# Side-chain swaps in a minibinder against prefoldin subunit beta

The target was prefoldin subunit beta from a Nitrososphaeria archaeon.

Target sequence: MSEEIPAWLRERLARFEEMQRSLQAVQIQKRQIDLENSEIERALDELKKTSPEDAIYKFSGQILIKVNKDELVKELEEKLELNKTRISILAKQEEKLKQSLTELQSKISSALSGQPGALRES

Starting binder: RRVILSGGFAIAPAGDDAWRVTPDPDDPNVVTLRSLESGEVLEVRSAYAFEPTDDPNRFRLRRP

All structures and changes in binding described here were computed, not measured.

## P13L/A18L

The P13L/A18L variant was less likely to bind than the starting design, by the model. Both strand residues had been peripheral, P13 grazing target A55 and A18 grazing target I63, L64 and I65. The variant could not be placed reliably, and these light contacts did not explain why. The starting binder remained the working design.

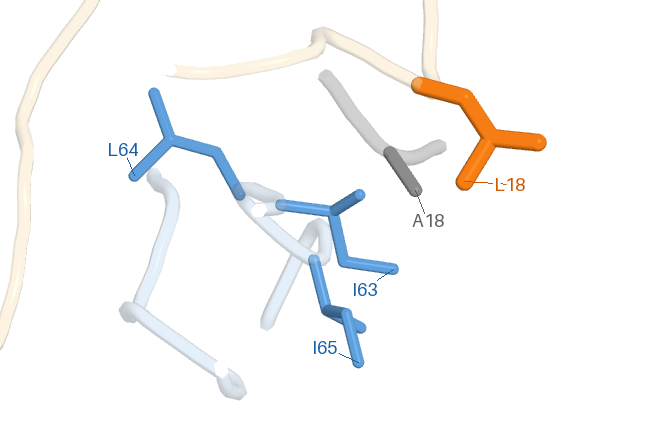
A18L near target I63, L64 and I65, with the old side chain gray, the new one orange and target residues blue. The close-ups each come from a single predicted structure, whose polar contacts are dashed; some don't hold up in repeat predictions, and the text doesn't count them.

## S6V/F9I

S6V/F9I raised the predicted likelihood of binding and became the working design. In the first strand, S6 had lacked a steady partner, whereas valine packed against target R42, A43 and E46. In the second, isoleucine kept the contact of F9 with target L72 and exchanged target K58 for A43 and L47. Both β-branched residues suit strands and probably fitted this helix face better, although this variant did not separate their effects.

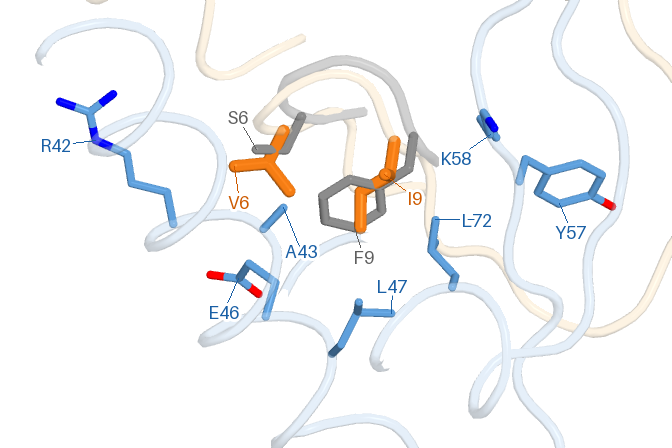
S6V and F9I among target R42, A43, E46, L47, K58 and L72.

## A14R/G15D/L36R/R63K

With A14R/G15D/L36R/R63K, the model judged binding less likely, and the swaps were dropped. Among these loop residues, A14 and G15 had made backbone hydrogen bonds to target E53 and K66, while L36 and R63 had rested on target I63 and R42, respectively. No dependable complex emerged, leaving the responsible swap unknown.

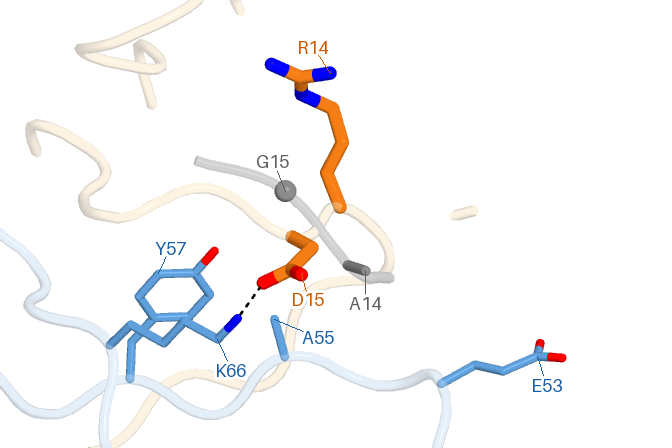
A14R and G15D beside target E53, A55, Y57 and K66.

## R1Y

R1Y alone lowered the modelled chance of binding and was not kept. The terminal arginine had formed a hydrogen bond with target S51 and a salt bridge with target D54. The variant's placement was uncertain, but losing that charge pair was a plausible cost.

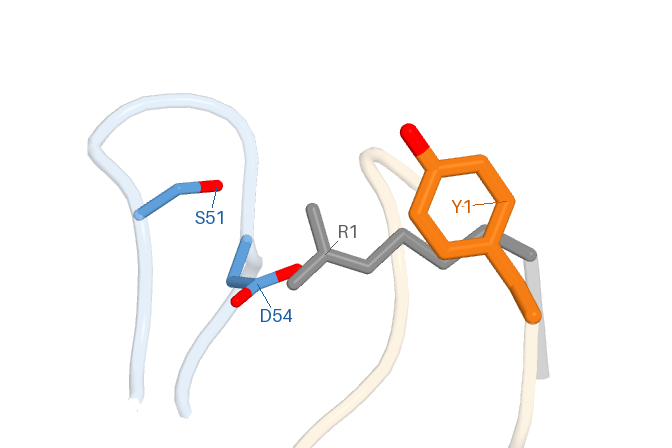
R1Y next to target S51 and D54.

## A10R/F59Y

A10R/F59Y was far less likely to bind, by the model, and was discarded. Binder A10 had paired its backbone with target Y57 and packed against target Y57 and L64, while binder F59 had lain against target Q62. Arginine may have been too bulky for the paired strands, but without a trustworthy structure the tyrosine could not be excluded.

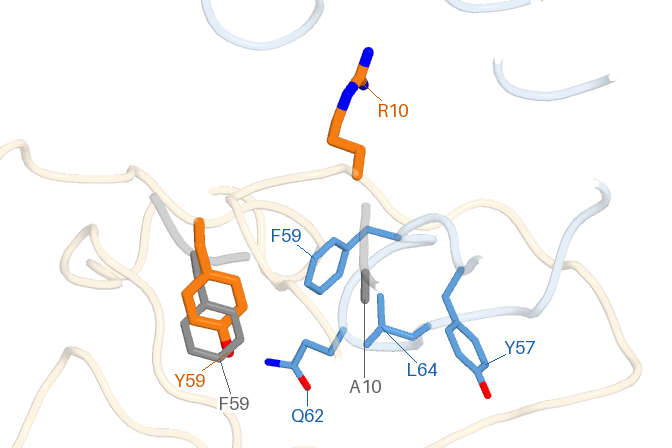
A10R and F59Y laid onto the earlier design's pose, with target Y57, F59, Q62 and L64.

## I9F

The reversion I9F made predicted binding less likely, so isoleucine stayed. I9 had nestled among target A43, L47 and L72, whereas phenylalanine gave no well-defined complex. This isolated a benefit of isoleucine in the presence of V6, and suggested that the hydrophobic patch suited a compact branched side chain better than a ring.

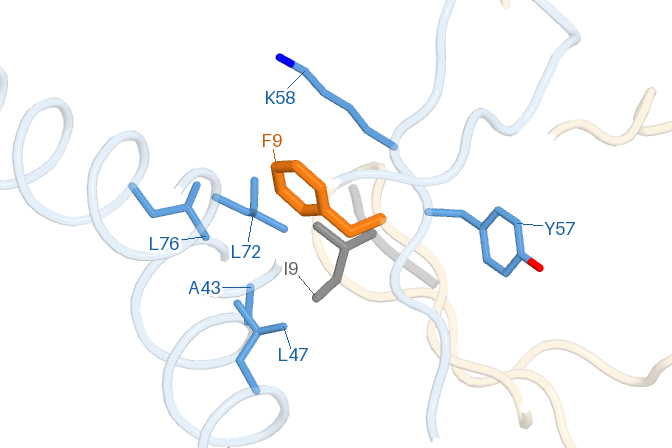
I9F amid target A43, L47, K58, L72 and L76.

## R1I/L36F/P56I/F59L

The model rated R1I/L36F/P56I/F59L less likely to bind, and the working design stood. R1 had engaged target S51 and D54, L36 had touched target I63, and binder P56 and F59 had both met target Q62. The new contacts could not be resolved. As with R1Y, the terminal arginine was lost, though any of the swaps could have contributed.

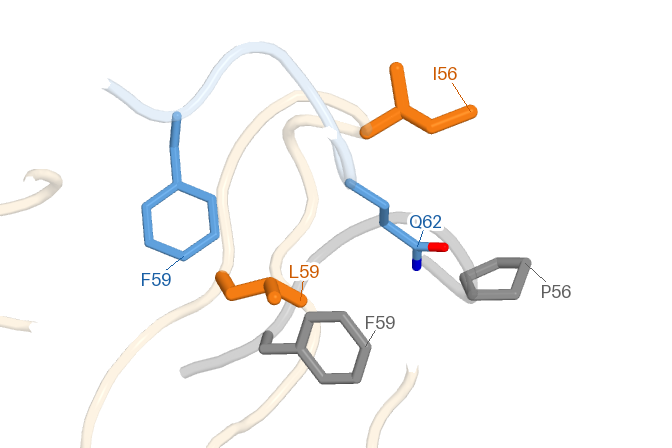
Binder swaps P56I and F59L near target F59 and Q62.

## A12L

A12L was more likely to bind, by the model, and was carried forward. This second-strand residue kept its backbone hydrogen bond with target A55 and now also packed against target Y57. Covering the aromatic ring apparently outweighed losses elsewhere: the hydrogen bonds from A14 to target E53 and from P56 to target Q62, and the salt bridge from D17 to target K66.

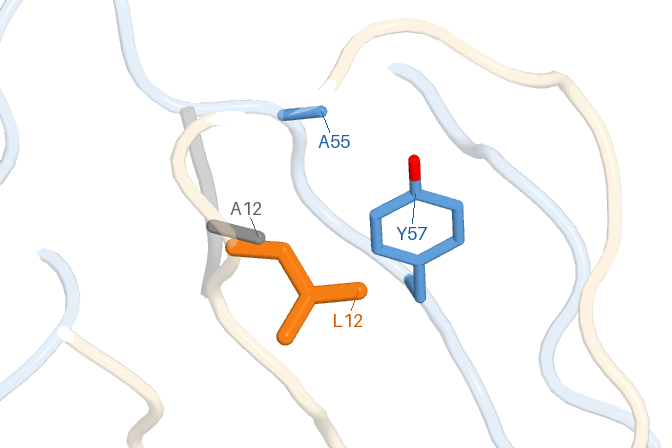
A12L alongside target A55 and Y57.

## G7R/Y48S

Predicted binding became much less likely with G7R/Y48S, which was set aside. Loop residue G7 had only skimmed target E39 and A43, while arginine reached target I40 and formed a salt bridge with target E36. However, serine gave up the packing of Y48 against target R42, and binder I9 lost target A43 and L47. The new charge pair seemingly could not repay that packing.

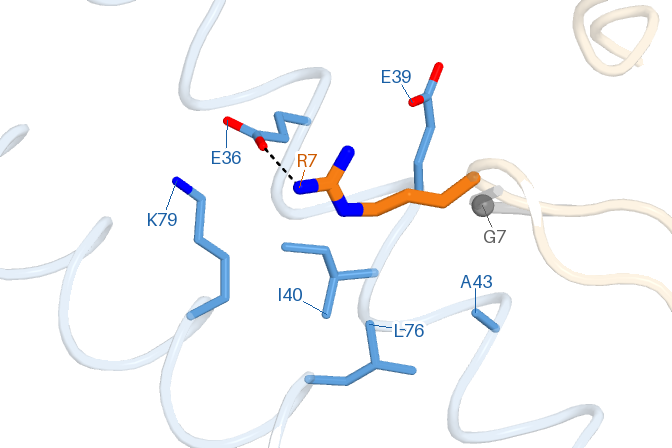
G7R facing target E36, E39, I40 and A43.

## I11A

I11A reduced the computed likelihood of binding and was rejected. From the second strand, I11 had spanned target E46, L47, T50, D54 and I56, whereas alanine scarcely reached target T50, A55 and I56. The larger hydrophobic side chain probably filled the space between the target's helix and strand.

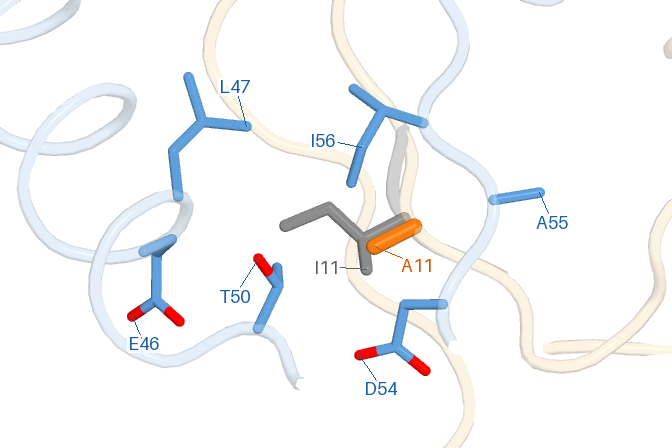
I11A with target E46, L47, T50, D54, A55 and I56.

## V6I/A18T

By the model, V6I/A18T was much less likely to bind, and neither swap was retained. I6 met the same target residues as valine, R42, A43 and E46, and T18 settled against target I63. Elsewhere, I11 lost target L47, and D16 and D17 lost backbone hydrogen bonds to target Y57 and K66. Gains that included a salt bridge from D16 to target K66 did not compensate. Extra bulk at either site may have shifted the fit.

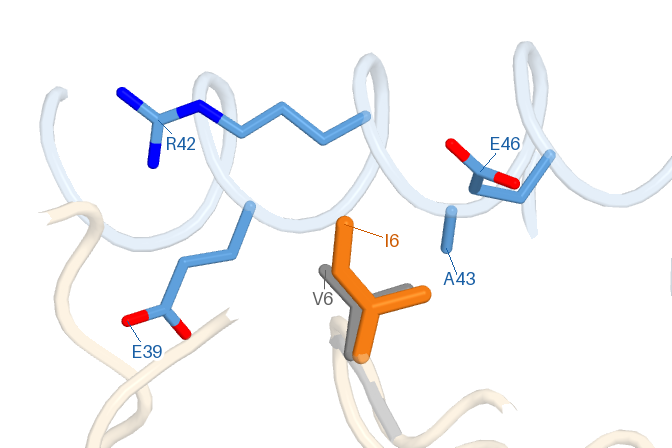
V6I against target E39, R42, A43 and E46.

## G7P/R20L

G7P/R20L improved the modelled odds of binding and gave the next working design. Proline packed against target E39, which glycine had only brushed. In the third strand, leucine kept the contact of R20 with target I63 and added target Q62. Binder P56 regained its hydrogen bond to target Q62, while V21 lost target F59. A stiffer loop, a more hydrophobic partner for target I63, or both could have helped.

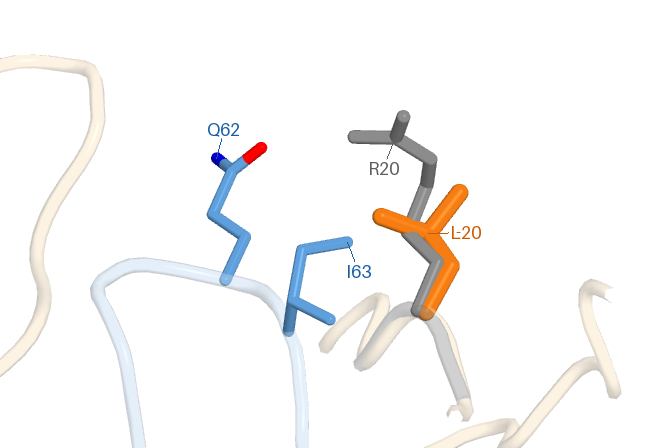
R20L beside target Q62 and I63.

## A10S/G15P

A10S/G15P sharply lowered the predicted chance of binding and was abandoned. A10 had paired with target Y57 and touched target L64, and the G15 backbone had bonded to target K66. The model found no convincing arrangement for the variant. Serine may have put a hydroxyl in a nonpolar spot, or proline, which is rigid and lacks an amide hydrogen, may have distorted the loop.

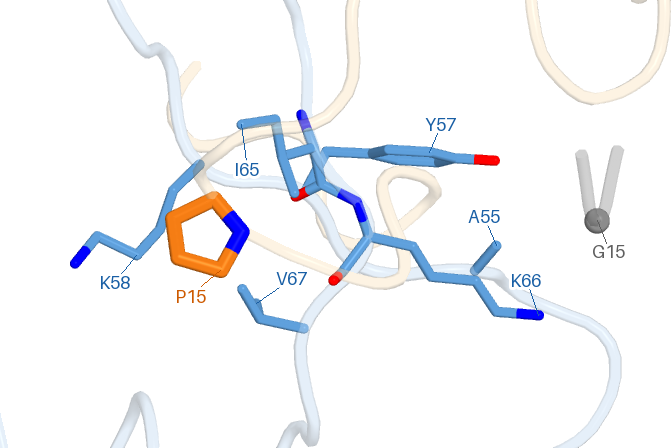
G15P laid onto the earlier design's pose, near target Y57, I65 and K66.

## R2W/I11M/D17E/L20W

The variant R2W/I11M/D17E/L20W was far less likely to bind in the model and went no further. It removed the charge that had paired R2 with target E46 and replaced the branched I11 between target L47 and I56. It also altered D17, backbone-bonded to target K66, and enlarged L20 beside target Q62 and I63. With no reliable structure, the loss could not be assigned to one swap.

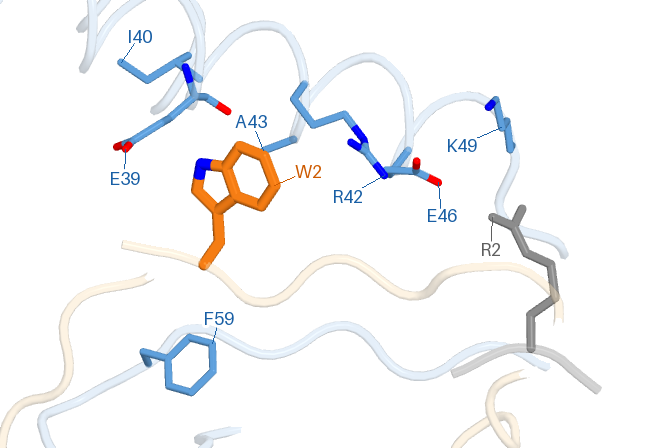
R2W laid onto the earlier design's pose, near target R42, A43, E46 and K49.

## V41T

V41T left the predicted likelihood of binding about the same and was not adopted. Neither residue at this fifth-strand position made lasting contact with the target, consistent with a swap of similar shape outside the interface.

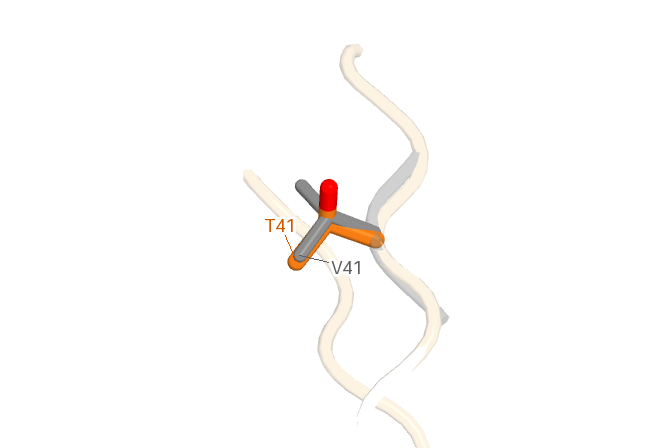
V41T, with no target residue close enough to be drawn.

## P7Y/A18Q

After P7Y/A18Q, modelled binding was much less likely, so the working design was unchanged. Tyrosine kept proline's contact with target E39, added target I40 and L76, and hydrogen-bonded to target E36, while Q18 stayed peripheral. Binder I9 gained target L76 but lost target A43, and P56 lost its bond to target Q62. As with G7R, a large residue at position 7 may have displaced I9, although neither swap was tested alone.

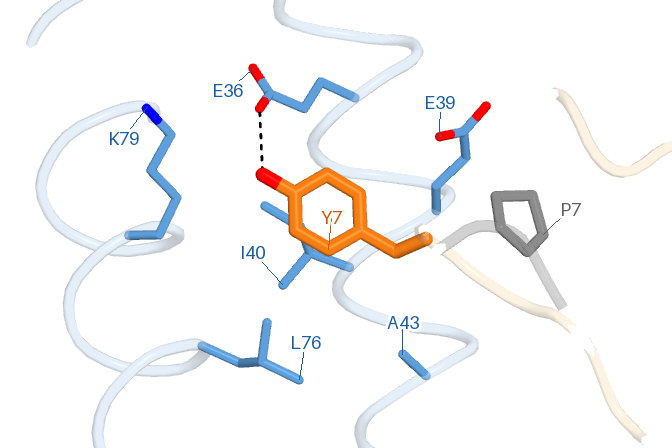
P7Y among target E36, E39, I40, A43 and L76.

## V3I/G8Y/P13A/A14G

V3I/G8Y/P13A/A14G was more likely to bind, by the model, and all four swaps were kept. Loop residue G8 had made a backbone hydrogen bond with target F59, whereas tyrosine packed against the target helices at E39, I40, L76 and K79. G14 bonded to the backbone of target E53, replacing the bond from A14 to target Y57. I3 had no steady partner, and A13 remained marginal. Binder R2 switched its salt bridge from target E46 to D54, and P56 lost its bond to target Q62. The aromatic packing was a plausible source of the gain, but was not isolated.

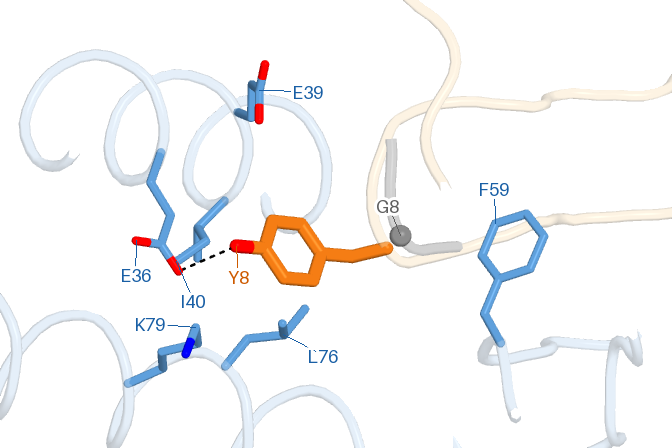
G8Y with target E39, I40, F59, L76 and K79.

## L61Q

With L61Q, predicted binding was about as likely as before, and leucine was retained. In the seventh strand, glutamine touched target F59 where leucine had made no stable contact, but this brought no evident benefit.

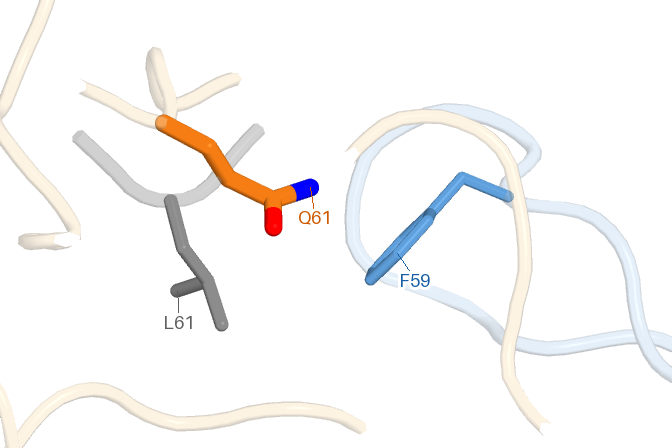
L61Q next to target F59.

## I4T/L61Q

I4T/L61Q made no appreciable difference to the modelled chance of binding and was not carried forward. In the first strand, threonine packed against target E46 as isoleucine had, suggesting that a smaller branched residue sufficed. Q61 only grazed target E39.

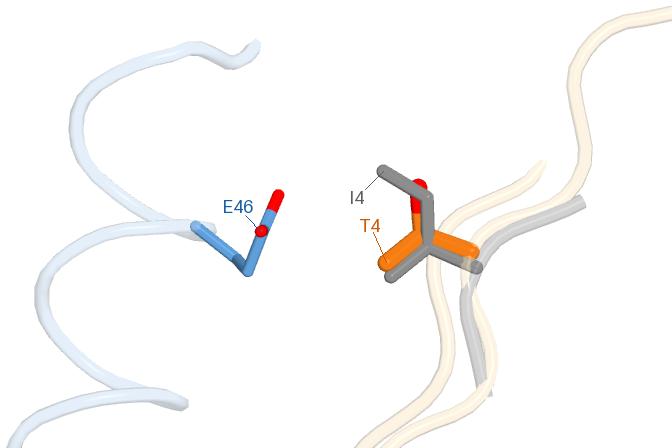
I4T beside target E46.

## The final design and what the target favored

The best design carried V3I/S6V/G7P/G8Y/F9I/A12L/P13A/A14G/R20L. By the model, it was far more likely to bind than the starting binder, and its interface was predicted with confidence.

Final binder: RRIILVPYIAILAGGDDAWLVTPDPDDPNVVTLRSLESGEVLEVRSAYAFEPTDDPNRFRLRRP

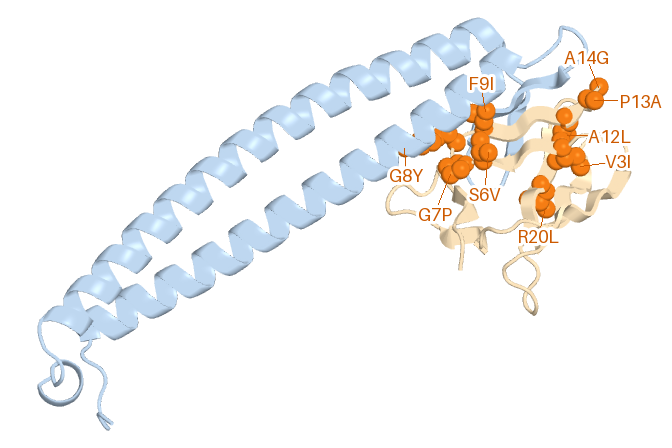
The whole final complex, with the target pale blue, the binder pale orange and side chains that differ from the start as orange spheres.

The predictions favored backbone pairing with the target's strands, supported by closely fitted hydrophobic side chains. Binder A10 and L12 paired with target Y57 and A55, while binder D17, W19 and V21 paired with target K66, L64 and Q62. Single swaps supported isoleucine at position 9 against target A43, L47 and L72, isoleucine at 11 between helix and strand, and leucine at 12 on target Y57, which W19 also contacted. Valine at 6, proline at 7 and tyrosine at 8 along the target helices, and leucine at 20 by target Q62, were favored only in combinations.

The predictions disfavored phenylalanine at 9, alanine at 11 and the tested replacements of R1. Large residues at 7 and swaps of the small A10, G15 or A18 appeared only in losing variants, though always with other changes. New salt bridges or hydrogen bonds did not rescue variants in which I9 or I11 lost packing against target A43 or L47.